A site made largely of leucines and valines along helices poses a particular problem: its greasy surface offers plenty to bury but few directional interactions to hold a partner in register. The target here, a fungal N-terminal domain-containing protein from the Fusarium incarnatum-equiseti species complex, presented such a site, with charged side chains scattered along it. The binder was a 75-residue minibinder with two helices. Every structure and effect described here came from computational prediction, not measurement.

Target sequence: MPSWESIFDFAVSAVSLAANLITLTETAMRLLGRGNNRLEDLEAGAARMEDALREVSDELEDLGREVRELREVVNDLQTRLGERLPSPPPSPPRRRNPHPHLD

Starting binder: SKDIEEVEAVLERLFFTRAKLIVAIGLLKIVKRIMKGSPYEERIAKFIEEQEENLAEVNKNIEKLRKELEKLKAQ

Modelled complex:
């Protein structure tokens, strides 16, 4: 059952990435489509391009960090669930938190 | 049970992260095509490669948790 927070986070992230990629494309087309030989114009265009690339790179790094965090969560779950399957079943512990890690 | 709910919650996070990756890769491929021949094309291609690796890892983790969920539901 998807939560509204998860849907909202997905929408915000997707819109943000799309906006930054549109900016990157516009910056690139202005820089690459110019017939201008003015050095200061080329330097300004290149600087804007590097800024746009940095924004995209930062968002992609955030996404990669999320992937790595989820990998660690999955590995922890597999370990905890595997520890519960040894022979004699453990005594049932008291659990007060719907999000706990079992130790 | 709490274990089933915990696994399903992480699967939900993995599914949304997978959706983000699919959108990112699709958009980056469009951008790469627009930038074909430019000095920036290679940098966009590297972004795509990295996100495709991330997507493969997410799909692997989804499969791991689907198997764990099946075990829990069979108990």
């Amino acid at each position: 059952m998807p939560s509204w927070e998860s849907i909202f986070d997905f929408a915000v992230s997707a819109v943000s990435l799309a906006a930054n990629l549109i900016t990157l494309t516009e910056t690139a087309m202005r820089l690459l489509g110019r017939g201008n030989n003015r050095l200061e114009d080329l330097e300004a265009g290149a600087a804007r391009m590097e800024d746009a690339l940095r924004e995209v790179s930062d968002e992609l790094e955030d996404l990669g960090r999320e992937v790595r965090e989820l990998r660690e969560v999955v590995n922890d779950l597999q370990t905890r669930l595997g520890e519960r399957l040894p022979s004699p079943p453990p005594s049932p512990p008291r659990r007060r938190n719907p999000h706990p890690h079992l130790d | 049970s709490k274990d089933i709910e915990e696994v399903e919650a992480v699967l939900e996070r993995l599914f949304f992260t997978r959706a983000k990756l699919i959108v990112a890769i699709g958009l980056l491929k469009i951008v790469k095509r627009i930038m074909k021949g430019s000095p920036y094309e290679e940098r966009i291609a590297k972004f795509i490669e990295e996100q495709e690796e991330n997507l493969a890892e997410v799909n692997k983790n989804i499969e791991k948790l689907r198997k764990e969920l099946e075990k829990l539901k069979a108990q």

Each variant was built on the running best, initially the starting design. All changes were in the binder, and the partners named for them belong to the target.

The first variant, F16N/L27I/L28V, altered helix 1, where F16 lay against target F10, L27 against A18 and L21, and L28 against L21 and L60. With the running best as the baseline, predicted affinity stayed level. N16 still met F10, I27 kept only target L21, and V28 merely grazed it. These contacts apparently had some slack, but the changes were not kept.

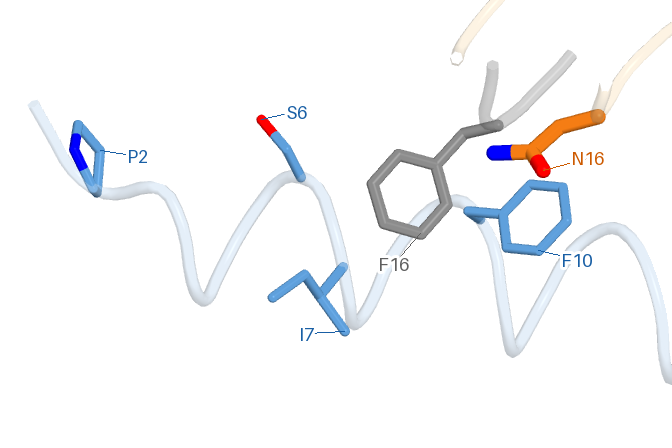
F16N near target P2, S6, I7 and F10, with the old side chain gray, the new one orange and target residues blue. Each close-up shows one of several predicted models, with close polar atoms joined by dashes; some don't hold up in repeat predictions, and the text doesn't count them.

In N54K/Q75E, helix 2 residue N54 had touched target V67, while the terminal Q75 had brushed L85. The binder was predicted to perform like the running best. The longer K54 reached target G64 and hydrogen-bonded to the L60 backbone, and E75 had no stable partner, so contacts seem simply to have been traded.

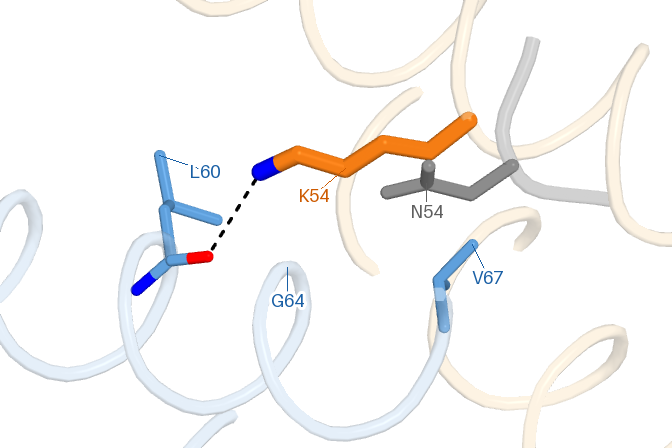
N54K with target L60, G64 and V67.

F16I/L28F/R43Q revisited the contacts of F16 with target F10 and of L28 with L21 and L60, and replaced helix 2 residue R43, which had touched L53 and formed a salt bridge with E50. The computed change in binding was a decrease. F28 added target V56, but I16 lost its contact and Q43 the salt bridge. Binder T17 and K20 also lost their polar bonds to target E66, although R13 paired with it instead. The bulkier ring may have shifted helix 1, but no change was isolated.

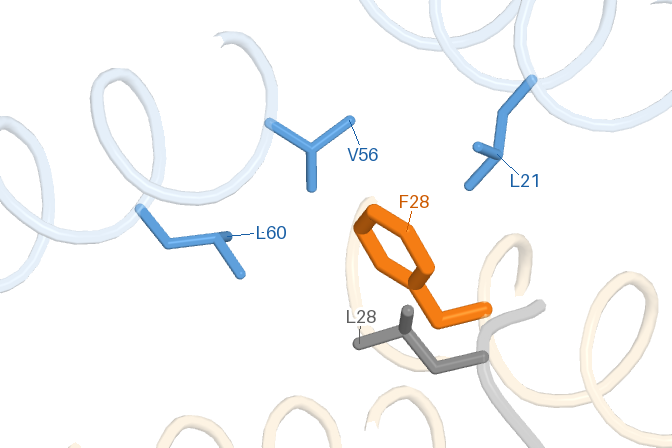
L28F with target L21, V56 and L60.

L27G/K71R changed L27, which rested on target A18 and L21, and K71, a helix 2 residue without a steady partner. Predicted affinity rose, and this variant became the running best. G27 hardly touched target L21, while R71 reached L85. Elsewhere, binder A24 met target L17, V7 met L77, and K20 hydrogen-bonded to S13. Glycine usually destabilizes a helix, but removing a side chain here may have let helix 1 settle closer. Either change could have contributed.

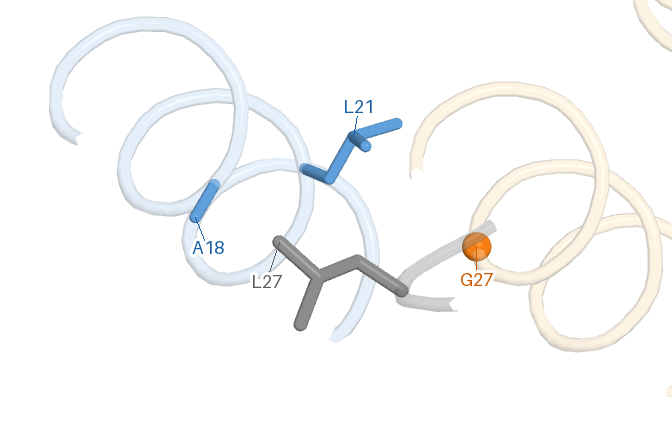
L27G with target A18 and L21.

L28F/V31Y placed aromatic rings in helix 1, where L28 had met target L21 and L60, and V31 had met L24 and T25. Modelled binding fell far below that of the running best. F28 again added V56, and Y31 exchanged T25 for A28, but binder K20, I34 and Y40 lost interactions with target S13, A28 and L31, respectively. Crowding is a plausible explanation, since two large rings a turn apart could wedge the helices away from each other.

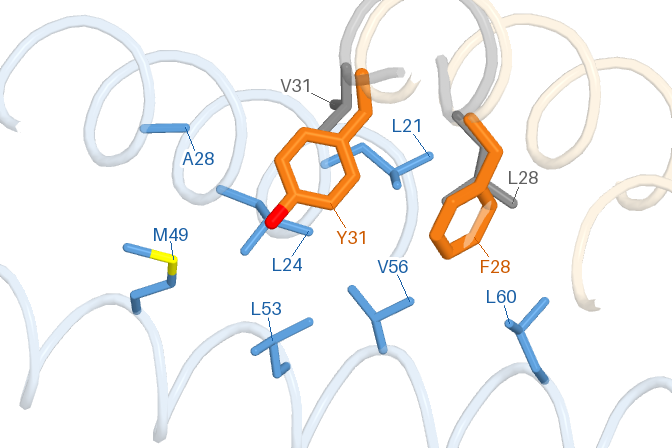
L28F/V31Y with target L21, L24, A28, M49, L53, V56 and L60.

V10I/F16Y/R43Q involved V10, on helix 1 against target V73 and L77, along with the F16 contact to F10 and the R43 bridge to E50. No shift in binding was predicted. I10 retained V73, Y16 touched S6 as well as F10, and Q43 had no steady contact. The E50 bridge thus looked dispensable, making R43Q a less likely cause of the earlier decrease.

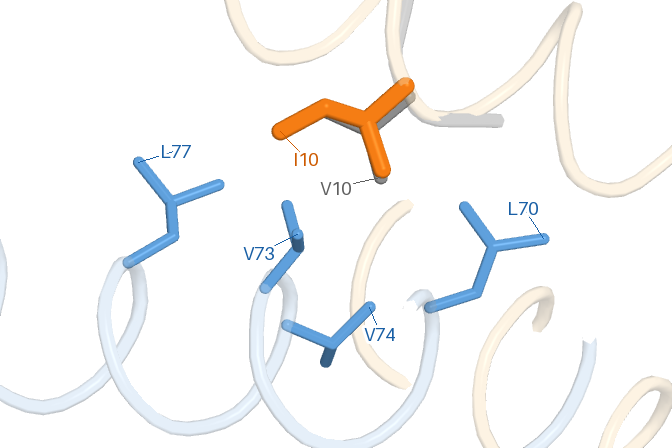
V10I with target L70, V73, V74 and L77.

F16H/R43K again changed the binder's partners for target F10 and E50. Expected affinity remained at baseline. The histidine ring stayed against F10, whereas lysine failed to hold E50 despite its positive charge. Exposed salt bridges compete with water, which may explain why this loss cost so little.

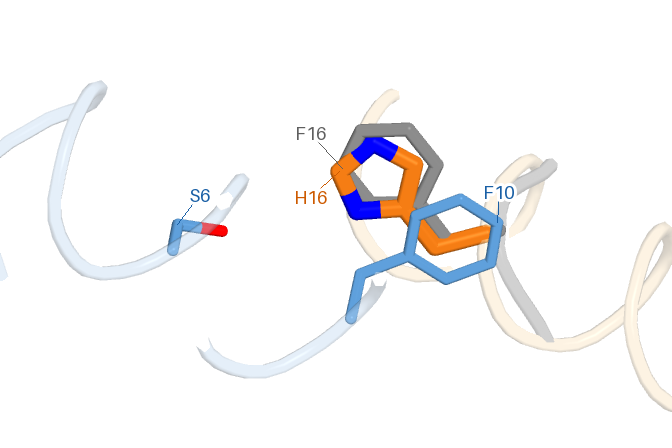
F16H with target S6 and F10.

F16H/Y40F combined the same change opposite target F10 with one early in helix 2, where Y40 lay among L31, M49 and L53. In the prediction, this binder matched the running best. H16 kept F10, and F40 gave up L31 while adding A46 and E50. The ring probably mattered more than the tyrosine hydroxyl on this mostly nonpolar patch.

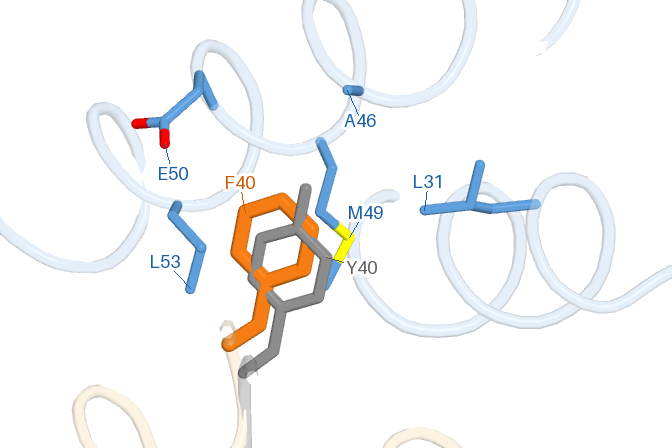
Y40F with target L31, A46, M49, E50 and L53.

In R13W/Y40F/E68Q, helix 1 residue R13 had touched target L70, Y40 had occupied its patch of L31, M49 and L53, and E68, late in helix 2, had touched L81. Computed binding was essentially unchanged. W13 spread over E66, E69 and L70 and hydrogen-bonded to E66, F40 held M49 and L53, and Q68 kept L81. The indole's wider footprint brought no evident net benefit.

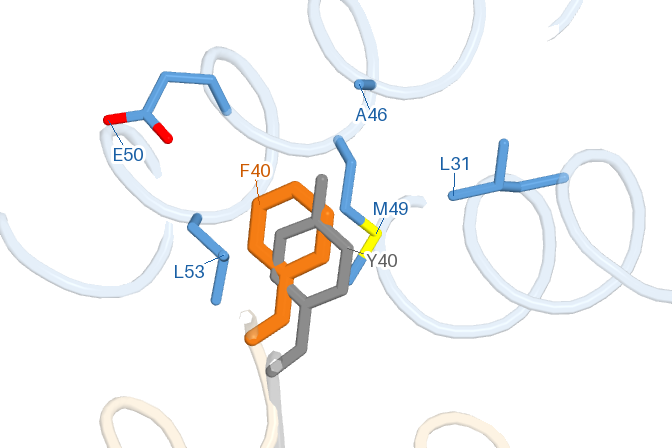
Y40F alongside target L31, A46, M49, E50 and L53.

E68D/L72I altered the end of helix 2, where E68 leaned on target L81 and L72 only skimmed it. Predicted affinity held steady. D68 kept L81 and hydrogen-bonded to Q78, and I72 sat more fully against L81. Binder V7 lost target L77, however, perhaps offsetting those gains.

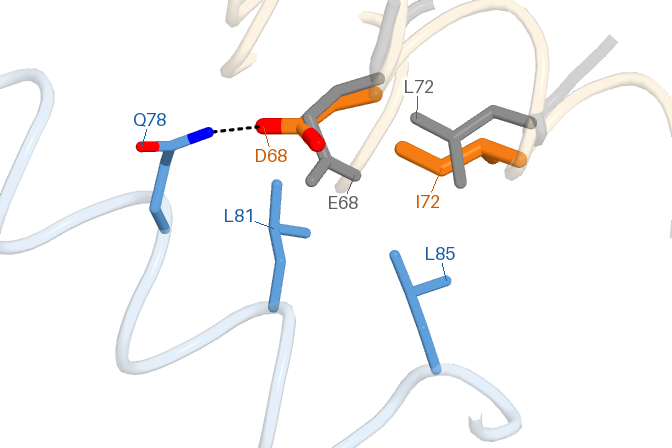
E68D/L72I with target Q78, L81 and L85.

L28E/L65F replaced L28, next to target L21 and L60, and helix 2 residue L65, next to V74 and L77. The binder was predicted to underperform the running best by a wide margin. E28 retained only L60, while F65 added Q78. Binder V7, V10 and T17 lost packing against target L77, V73 and E66, respectively. A carboxylate is costly to bury among leucines, and the larger ring may have displaced helix 1, so either change could be responsible.

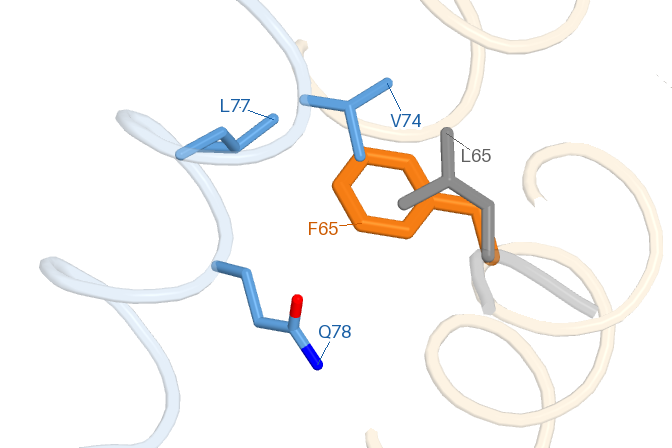
L65F with target V74, L77 and Q78.

In L21N/E68D, the binder's L21, midway along helix 1, had contacted target L63, and E68 had contacted L81. The modelled effect on binding was negligible. N21 still touched L63, and D68 again held L81 and bonded to Q78. Position 21 may be exposed enough to accept a neutral polar group.

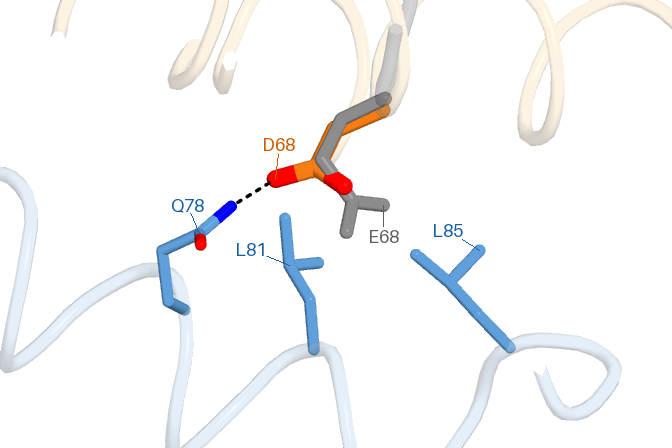
E68D with target Q78, L81 and L85.

F16H/Y40F/E42K changed the rings facing target F10 and the L31, M49 and L53 patch, plus E42, a helix 2 residue with no lasting contact. Affinity was predicted to stay at baseline. H16 kept F10, F40 lay among A46, M49, E50 and L53, and K42 remained unengaged, as expected of a position outside the interface.

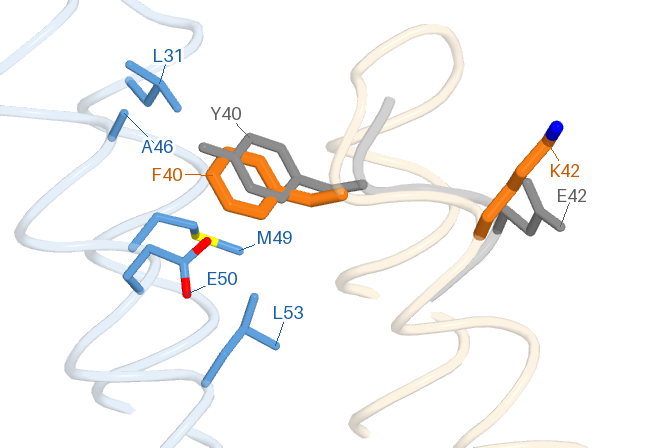
Y40F/E42K with target L31, A46, M49, E50 and L53.

L14R/F16H/K20Q fell within helix 1. L14 had rested on target L70 and F16 on F10, while K20 had stretched past F10, S13, A14 and L63, hydrogen-bonding to S13 and pairing with E66. The prediction was far worse than for the running best, and the binder could not be placed reliably, leaving no new contacts to interpret. Since F16H had been tolerated repeatedly, suspicion falls on a charge introduced against L70, the loss of lysine's charge and reach, or both.

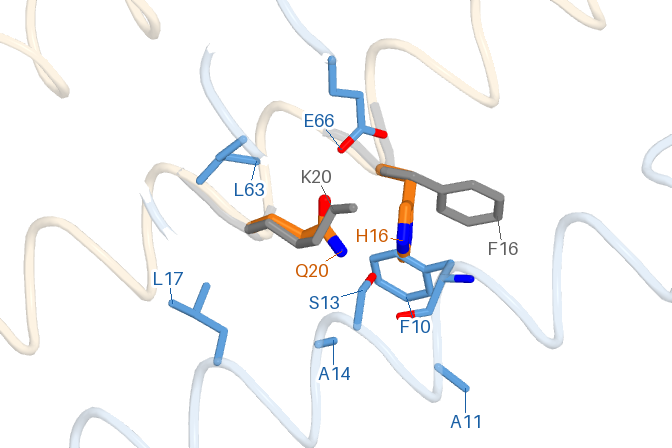
K20Q and F16H, with the variant laid onto the earlier design's pose, beside target F10, A11, S13, A14, L17, L63 and E66.

V7R/K64R changed V7, early in helix 1 against target L77, and K64, on helix 2 against V74 and Q78. The computed binding did not move appreciably. R7 kept L77 and hydrogen-bonded to its backbone, and R64 kept V74 and bonded to N75 and Q78. Meanwhile binder E57 lost its salt bridge to target R71 and L65 lost L77, so gains and losses may have cancelled.

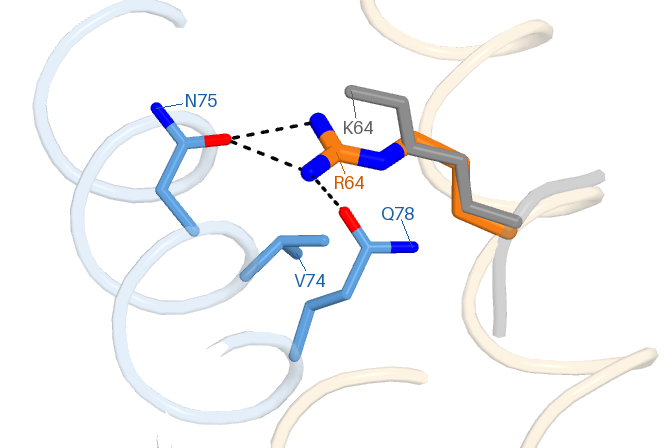
K64R with target V74, N75 and Q78.

In T17I/N61E/R71M, helix 1 residue T17 had hydrogen-bonded to target E66 and touched L70, while on helix 2, N61 had met V74 and binder R71 had met L85. Predicted affinity was on a par with the running best. I17 traded the hydrogen bond for packing that included L63, E61 added target R71, and M71 lost L85. This hints that the L85 contact was not the main source of the L27G/K71R gain.

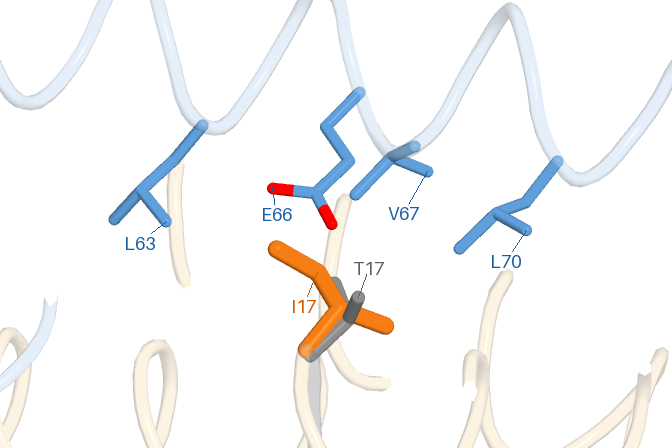
T17I with target L63, E66, V67 and L70.

E12T/V23I/F47L changed helix 1 residues E12, beside target P2, and V23, in faint contact with L17 and L21, together with F47, on helix 2 against S57 and L60. The binder was predicted to outperform the running best and took its place. T12 kept P2, I23 settled against L17, and L47 kept L60. Binder F16 gained target I7, while A24 lost L17 and L28 lost L60. A longer aliphatic chain at 23 and a smaller residue at 47 may have improved the fit, though credit belongs to the set.

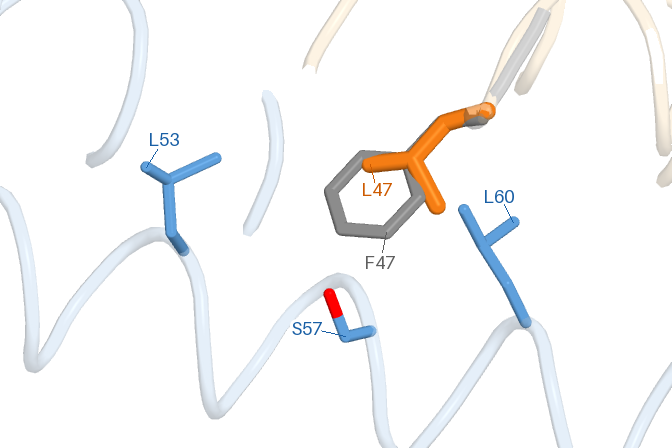
F47L with target L53, S57 and L60.

In R13K/F16M/K64D, R13 had touched target L70, F16 had covered S6, I7 and F10, and K64 had met V74 and Q78. The predicted change in binding was minimal. K13 kept L70, M16 kept I7 and F10, and the short D64 only brushed Q78, suggesting that these positions were permissive.

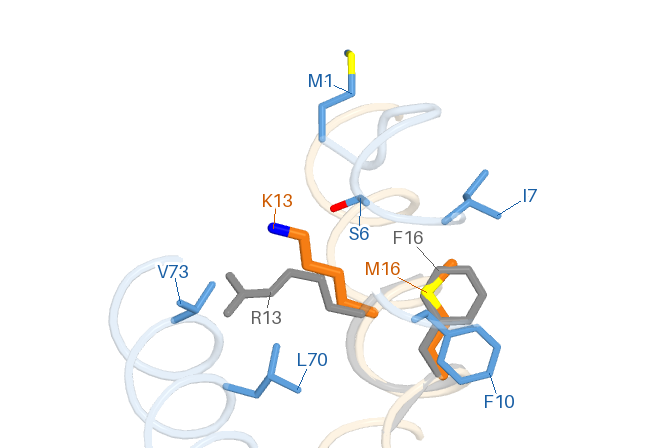
F16M and R13K with target M1, S6, I7, F10, L70 and V73.

The best design overall carried E12T/V23I/L27G/F47L/K71R. It was predicted to bind far better than the start, with a confidently modelled interface.

Final binder: SKDIEEVEAVLTRLFFTRAKLIIAIGGLKIVKRIMKGSPYEERIAKLIEEQEENLAEVNKNIEKLRKELERLKAQ

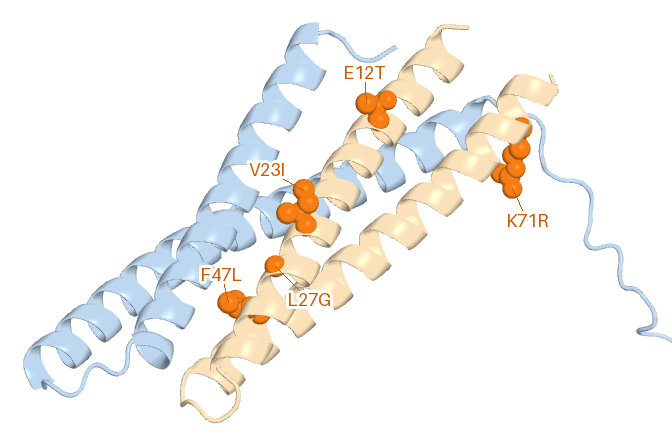
The whole final complex, with the target pale blue, the binder pale orange and side chains that differ from the start as orange spheres.

For this target, the predictions favor a long, closely fitted nonpolar face. In the best design, binder V10, L14 and L65 covered target L70, V73, V74 and L77; I23, L28 and V31 followed L17, L21 and L24; L47 met L60; and an aromatic ring at 40 lay on M49 and L53. They also favor keeping lysine at 20, whose chain crossed nonpolar surface to bond with target S13 and E66, although its role was never separated from that of L14. Less bulk at 27 and 47 and slightly more at 23 accompanied the predicted gains.

Binder positions 13, 16, 43, 64 and 68 accepted varied side chains, and extra hydrogen bonds at the edges brought no predicted improvement. The changes to avoid, each seen only in combination, were aromatic bulk at 28, 31 or 65, charge at 14 or 28, and loss of the lysine at 20.